# Single-residue replacements in a minibinder against a BAH domain-containing protein

Target, from a BAH domain-containing protein of Phaseoleae: MKNVPFVVGDHVTMRPPDTNKPPYVARVEKIEPCRKNDVKVHVRWYYRPEDSIGGRRRFHGVKELFLSDHYDVQSAHAIEGKCVVHSFKNYTKLQDVAAEDYYYRFEYKAATGTFTPDRVVV

Starting minibinder, 79 residues: GIDPERLVKRALLAMLEVYDEEDVEKVVIRSLRRRGNRLTAEAEFDDDLFEVTAELDEENEVVTDPAFRILGPAARASR

Modelled complex:
């Protein structure tokens, strides 16, 4: 199996602690140079609606994620592959939606459950 | 004139990507508090209860910086 290269700004799927759960999704914010095989990546987590304080609601889409304010440092070994997290606008323009296509429309504050729209519309 | 309840209803629906004008009438404001230009409301829509916050811009008769939290199902509340 070949290693899949990634760069800052890529969206990745990451191995969950429970293999019966869907993968975690994150945006790569920073890659630390490392002298050994243990490359550290700084990520910004996307939350699935099921993992949010309010839970999944009827208005949430099947492929919807929330761009959280939860940052973390992970080993690059936890990355399972790349995915794409579209803006909602771009997602609605897709002709075919693949398994690796997701979207978000809200930023999400993990401590309070507060959603803000990615774009200000009034 | 300015109708803060209607502005909050429209802000919630816009955030949820609901653009049918008839849906504005389906939003039920349970409470609305204003502190200066800061609006906070509890609103029901489509069987969910939301807390909606926004800043009232009186000069332009709009709200800005809208946000929400999901408070749970729109069950019969004690308050």
């Amino acid at each position: 199996m070949k290693n899949v290269p990634f760069v800052v700004g890529d969206h990745v799927t990451m191995r969950p602690p429970d293999t019966n759960k869907p993968p975690y999704v994150a945006r790569v914010e920073k890659i630390e140079p490392c002298r050994k095989n243990d490359v550290k990546v700084h990520v910004r987590w996307y939350y699935r609606p099921e993992d949010s304080i309010g839970g999944r609601r009827r208005f949430h889409g099947v492929k919807e994620l929330f761009l959280s304010d939860h940052y973390d440092v992970q080993s690059a070994h936890a990355i399972e592959g790349k995915c794409v997290v579209h803006s909602f606008k771009n997602y609605t323009k897709l002709q075919d939606v693949a398994a690796e296509d997701y979207y978000y429309r809200f930023e999400y504050k993990a401590a309070t459950g507060t959603f803000t729209p990615d774009r200000v519309v009034v | 004139g300015i109708d803060p309840e209607r502005l909050v209803k429209r802000a919630l629906l816009a955030m949820l990507e609901v653009y049918d004008e008839e849906d504005v009438e389906k939003v039920v404001i349970r409470s609305l508090r204003r502190r200066g230009n800061r609006l906070t409301a509890e609103a029901e829509f489509d069987d969910d209860l939301f807390e909606v916050t926004a800043e009232l811009d009186e000069e332009n008769e709009v709200v800005t910086d809208p946000a929400f939290r999901i408070l749970g199902p729109a069950a019969r509340a004690s308050r």

The target site combines aromatic residues (Phe59, Phe88, Phe106, Phe115), arginines in loops (Arg57, Arg58, Arg105, Arg119) and an accessible strand around Thr114–Pro117. The binder meets it mainly with helix 1, strands 3 and 5, and adjoining loops.

Each step makes one replacement in the parent sequence, the best design up to that point, and is compared with it. All structures and outcomes reflect how a computational model sees the interface, and none is a laboratory measurement.

## 1. Met15→Gly

Met15, in binder helix 1, rests against target Pro117. With glycine, predicted affinity decreases sharply, and the parent is kept. The variant cannot be placed on the target with confidence. Glycine removes a nonpolar side chain and favors helices poorly, and either effect could contribute.

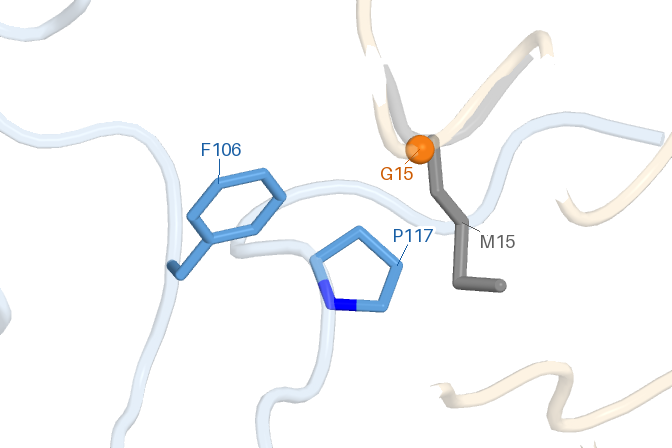
Met15→Gly laid onto the parent's pose near Phe106 and Pro117, with the old side chain gray, the new residue orange and target residues blue. Here and below, any dashes link polar atoms that lie close in one sampled model; the text follows the consensus of the predictions, so the two can differ.

## 2. Val62→Thr

Val62, in binder strand 4, has no consistent contact with the target. The variant is superior by the score, and Thr62 is carried forward. Threonine keeps valine's strand-friendly branched shape and adds a hydroxyl, but it does not engage the target either, so the contacts leave the gain unexplained.

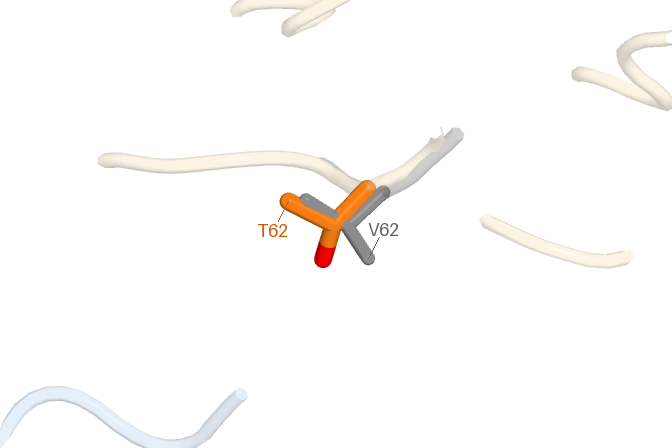
Val62→Thr, with no target residue close enough to draw.

## 3. Asp20→Val

Asp20 lies in a binder loop and has no regular partner on the target. Predicted binding is essentially unchanged, so aspartate stays. Valine finds no partner either, which probably explains why losing the charge matters little.

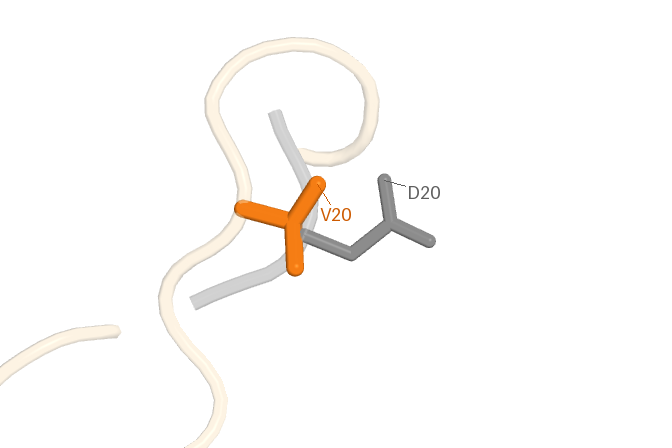
Asp20→Val, with no target residue within drawing range.

## 4. Phe45→Tyr

Phe45, in binder strand 2, sits outside the interface. The variant ranks about level with the parent and is not retained. Tyrosine preserves the aromatic ring, and its hydroxyl makes no lasting bond to the target.

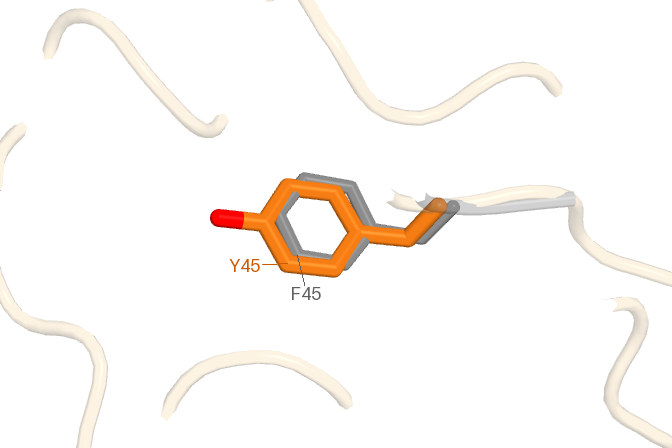
Phe45→Tyr, too far from the target for any of its residues to appear.

## 5. Glu17→Asp

Glu17, in the loop after binder helix 1, lies against target Phe88 and forms a salt bridge with Arg119. Predicted affinity increases, and Asp17 joins Thr62 in the parent sequence. Aspartate keeps both interactions and adds a salt bridge to target Arg105. Being one methylene shorter, it probably holds its carboxylate where both arginines can reach it.

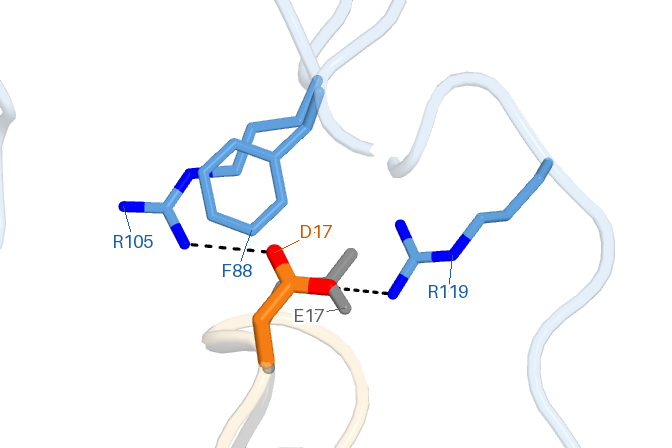
Glu17→Asp with target Phe88, Arg105 and Arg119.

## 6. Ile70→Leu

Ile70, in binder strand 5, nestles among target Gly54, Arg57, Phe59 and Phe115. Predicted binding holds steady, and isoleucine is kept. Leucine meets the same residues, while binder Ala14 gains contact with target Val121 and binder Asp48 with Phe59. This patch appears to accept either branching pattern in a hydrophobic side chain of this size.

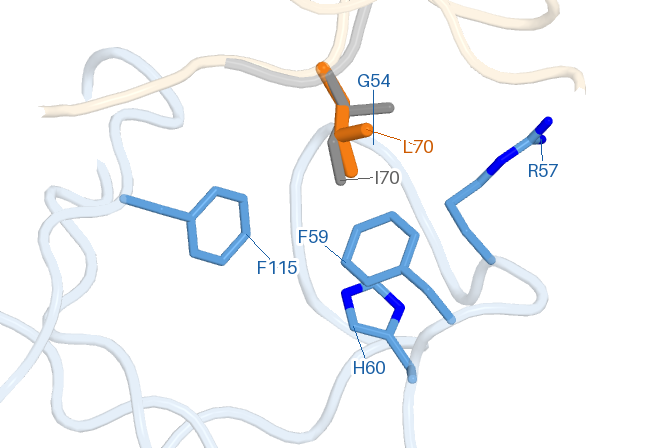
Ile70→Leu with target Gly54, Arg57, Phe59, His60 and Phe115.

## 7. Ala67→Val

Ala67, in binder strand 5, only grazes target Thr114, Phe115 and Thr116. The variant ranks about the same and is set aside. Valine makes fuller contact with both threonines, and binder Met15 reaches target Val121. There seems to be room for valine, though the added contact brings no evident benefit.

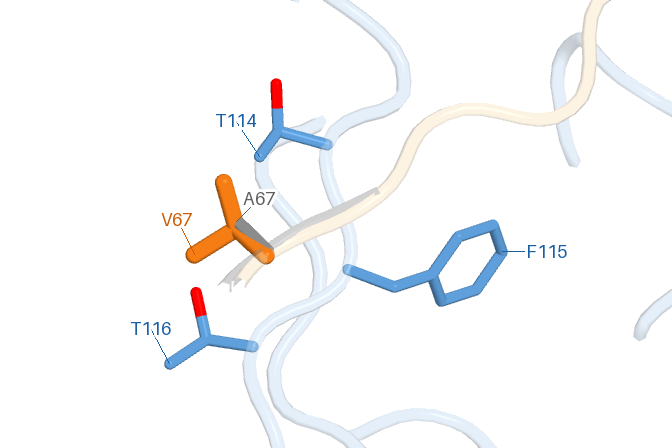
Ala67→Val opposite target Thr114, Phe115 and Thr116.

## 8. Met15→Asp

This step returns to binder Met15, the helix residue against target Pro117. The variant is far inferior by the score, and methionine remains. Aspartate still touches Pro117, as binder Pro66 now does. However, the binder loses its salt bridges from Asp17 to Arg119 and from Asp47 to Arg58, along with the contact between its Phe68 and target Phe59.

A short, charged side chain is probably a poor fit for this nonpolar spot. Together with the glycine result, this suggests that methionine's hydrophobic bulk or helix preference helps seat the wider interface.

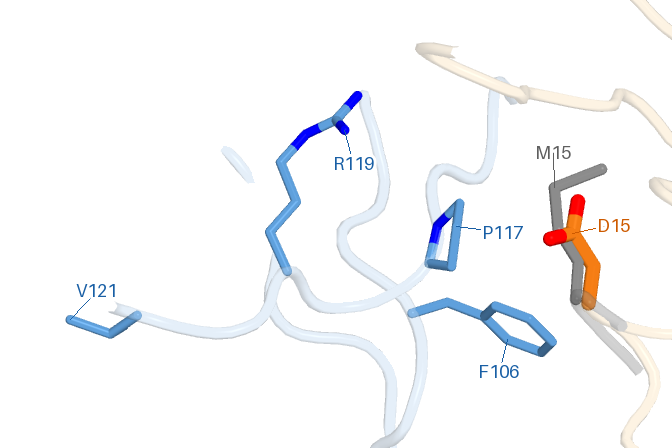
Met15→Asp with target Phe106, Pro117, Arg119 and Val121.

## 9. Ala11→Lys

Ala11, in binder helix 1, does not reliably reach the target. Predicted affinity barely moves, so alanine stays. Lysine lies against target Val121 and hydrogen-bonds to its backbone. Binder Met15 also gains contact with Val121, while binder Pro66 loses it, so the new interactions may largely substitute for an old one.

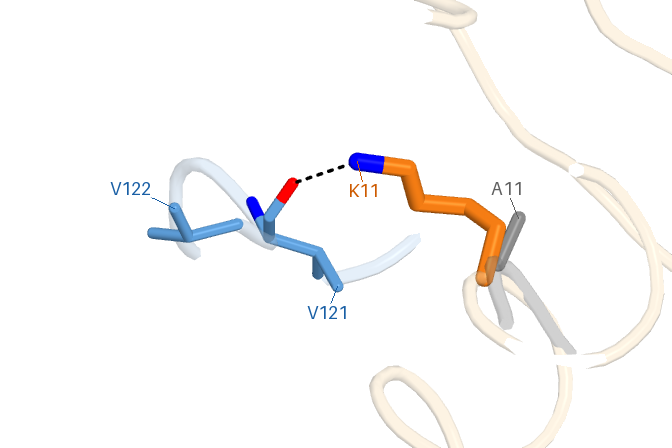
Ala11→Lys near target Val121 and Val122.

## 10. Glu55→Ile

Glu55, in binder strand 3, forms no stable interaction with the target. The variant is comparable by the score and is not adopted. Isoleucine suits a strand but likewise stays clear of the target, consistent with the neutral result.

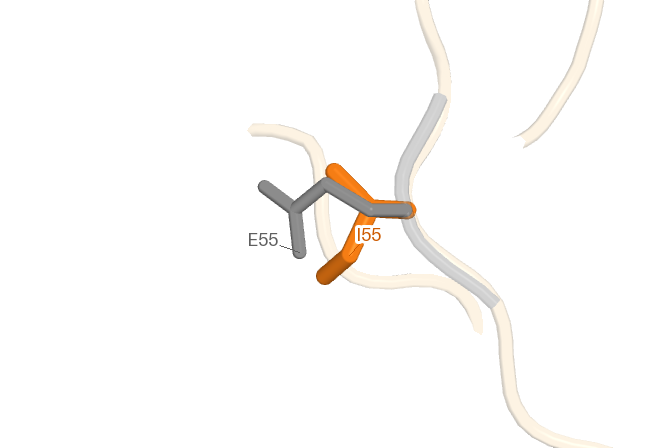
Glu55→Ile, with no target residue near enough to show.

## 11. Leu16→Val

Leu16, in binder helix 1, leans on target Phe59 and makes a backbone hydrogen bond to Arg105. Predicted binding is effectively unchanged, and leucine is kept. Valine preserves both interactions, and binder Ala14 picks up contact with target Val121. A smaller nonpolar side chain seems sufficient here.

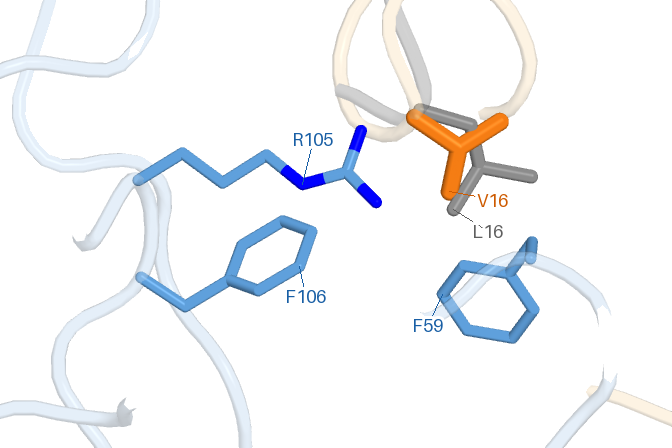
Leu16→Val with target Phe59, Arg105 and Phe106.

## 12. Ala11→Ile

Binder Ala11, which falls short of the target, now receives a branched hydrophobic side chain. The variant ranks alongside the parent, which is retained. Isoleucine touches target Val121, while binder Pro66 shifts from Val121 to Pro117. As with lysine, reaching Val121 seems to rearrange contacts without a net gain.

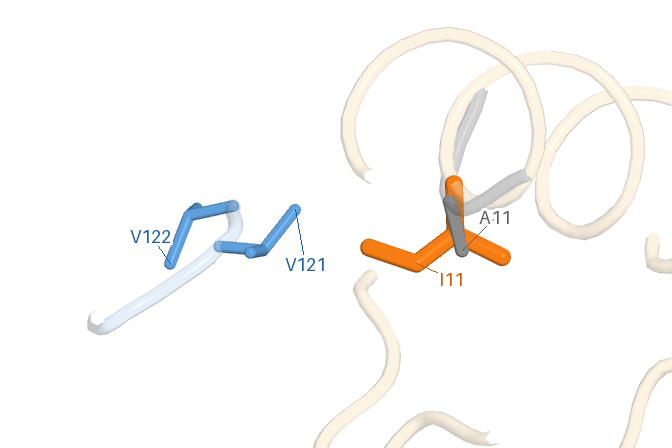
Ala11→Ile near target Val121 and Val122.

## 13. Leu16→Lys

Binder Leu16, with its Phe59 contact and backbone bond to target Arg105, is exchanged for a charged residue. Predicted affinity stays about the same, and leucine remains. Lysine keeps both interactions. Elsewhere, binder Met15 gains target Val121 and binder Ile70 loses target Gly54. Lysine's aliphatic stem can probably stand in for leucine against the ring, and the backbone bond needs no particular side chain.

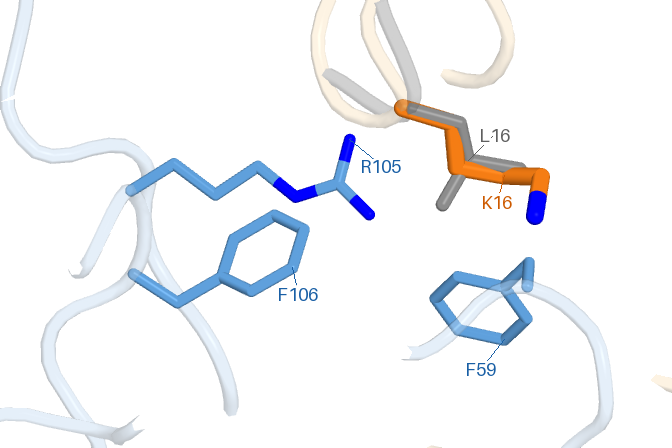
Leu16→Lys with target Phe59, Arg105 and Phe106.

## 14. Asp47→Gly

Asp47, in a binder loop, forms a salt bridge with target Arg58. The variant is on a par with the parent by the score and is not taken forward. Glycine gives up the bridge and merely brushes target Arg57. The bridge may be dispensable because the neighboring binder Asp46 also pairs with Arg58 in the parent.

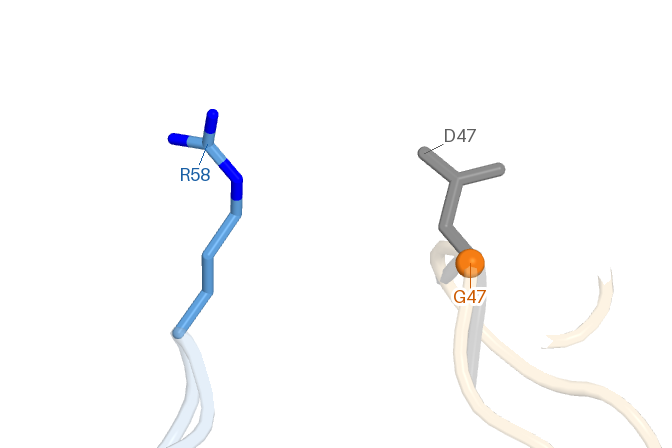
Asp47→Gly beside target Arg58.

## 15. Pro73→Thr

Pro73, in binder strand 5, makes only glancing contact with target Arg57. Predicted binding shows no clear change, so proline stays. Threonine forms a hydrogen bond to Arg57, but such a bond may add little if it simply replaces one to water.

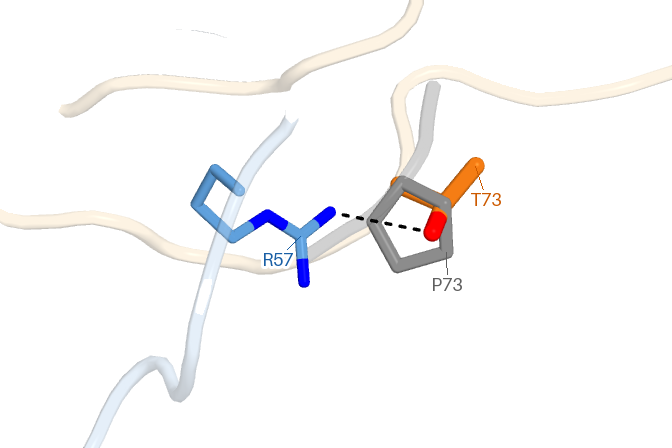
Pro73→Thr beside target Arg57.

## 16. Asp48→Glu

Asp48, in binder strand 3, lies along target Arg57 and forms a salt bridge with it. The variant ranks much like the parent and is not kept. Glutamate maintains the bridge and also reaches target Phe59. Binder Ala14 gains target Val121, while binder Ile70 loses target Gly54. The flexible arginine apparently accommodates an acid of either length.

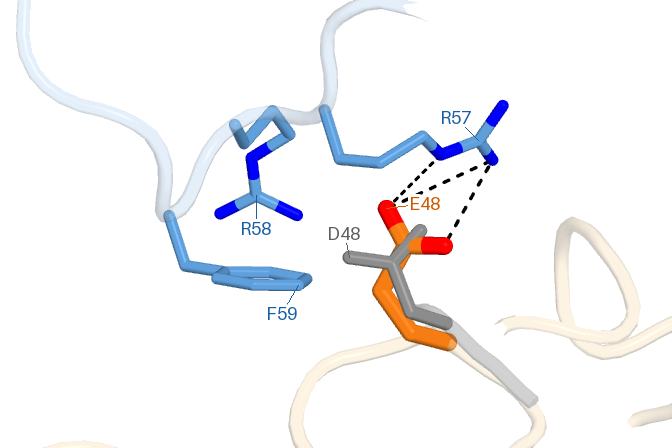
Asp48→Glu with target Arg57, Arg58 and Phe59.

## 17. Phe68→Ala

Phe68, in binder strand 5, sits among target Phe59, Phe106 and Phe115, and its backbone hydrogen-bonds to that of Phe115. Predicted binding is reduced, and phenylalanine stays. Alanine keeps the backbone bond and touches Phe115 but loses the other two rings, and binder Arg69 parts from target Gly113 and Thr114.

New contacts from binder Ala14, Phe50 and Pro66, to target Val121, Phe115 and Pro117 respectively, do not compensate. A methyl group is probably too small to fill the aromatic cluster.

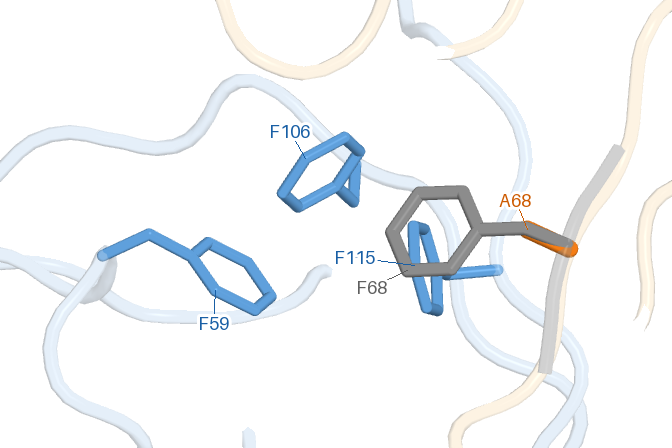
Phe68→Ala with target Phe59, Phe106 and Phe115.

## 18. Ala67→Ile

Binder Ala67, lightly touching target Thr114, Phe115 and Thr116, is replaced with isoleucine. The variant ranks far worse, and alanine is retained. Isoleucine contacts the same threonines as valine did, but binder Phe68 now loses target Phe59. Since valine is tolerated, the extra carbon may crowd the adjacent strands and shift Phe68 within its cluster.

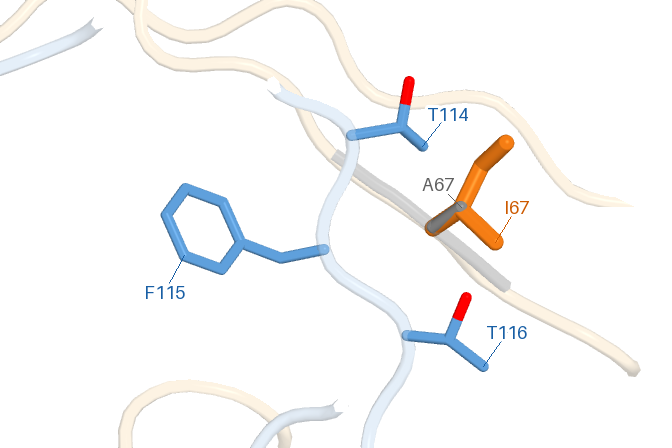
Ala67→Ile opposite target Thr114, Phe115 and Thr116.

## 19. Phe68→Ile

Binder Phe68, which touches target Phe59, Phe106 and Phe115, is exchanged for an aliphatic residue. Predicted affinity decreases, and the parent stands. Like alanine, isoleucine retains the contact and backbone bond with Phe115 but misses Phe59 and Phe106. Binder Met15 gains target Phe106 and Thr116, and binder Pro66 gains Pro117, without making up the loss. Hydrophobicity alone seems insufficient, pointing to the reach and flat shape of the ring.

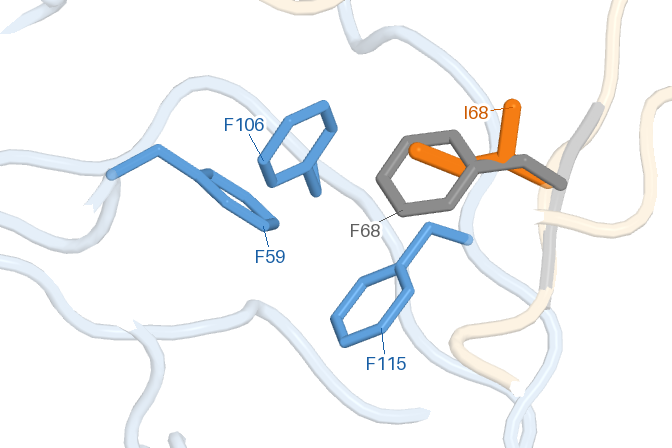
Phe68→Ile with target Phe59, Phe106 and Phe115.

## Final design

The best design overall carries Val62→Thr and Glu17→Asp: GIDPERLVKRALLAMLDVYDEEDVEKVVIRSLRRRGNRLTAEAEFDDDLFEVTAELDEENETVTDPAFRILGPAARASR

It ranks far better than the starting design, and its interface is predicted with confidence. Relative to the start, the modelled binder adds salt bridges from Asp17 to target Arg105 and Arg119 and from Asp46 to Arg58. Binder Tyr19 also hydrogen-bonds to Arg119, and binder Pro66 touches Val121.

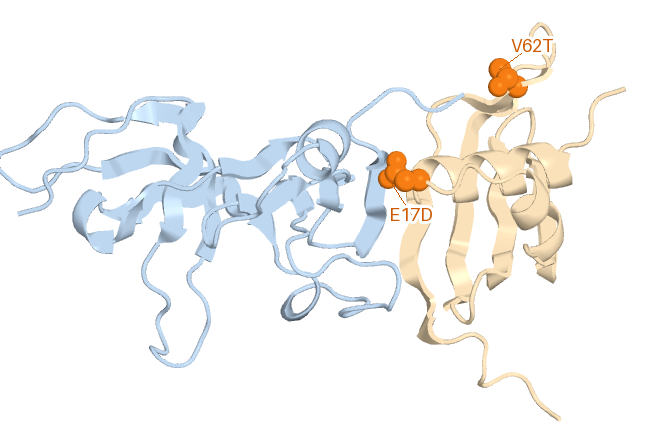
The final complex, with the target pale blue, the binder pale orange and the side chains that differ from the start as orange spheres.

## What the target wants from a binder

The predictions favor a hydrophobic core bordered by acidic residues. At binder position 68, they favor an aromatic ring reaching target Phe59, Phe106 and Phe115, on a strand that hydrogen-bonds to the Phe115 backbone. At position 15, they favor a long nonpolar side chain such as methionine against target Pro117. At position 17, the short acid aspartate is preferred, pairing with target Arg105 and Arg119. Threonine is favored over valine at position 62, for reasons the contacts do not reveal.

Other interface positions are more permissive. Binder position 70 accepts isoleucine or leucine, position 48 either acid, and position 16 leucine, valine or lysine. The Asp47 salt bridge appears optional, and extra contacts from positions 11 and 73 bring no predicted gain.

The predictions argue against glycine or aspartate at position 15 and against trading the ring at position 68 for alanine or isoleucine. They also favor keeping position 67 small, with alanine or valine rather than isoleucine facing the target's threonines.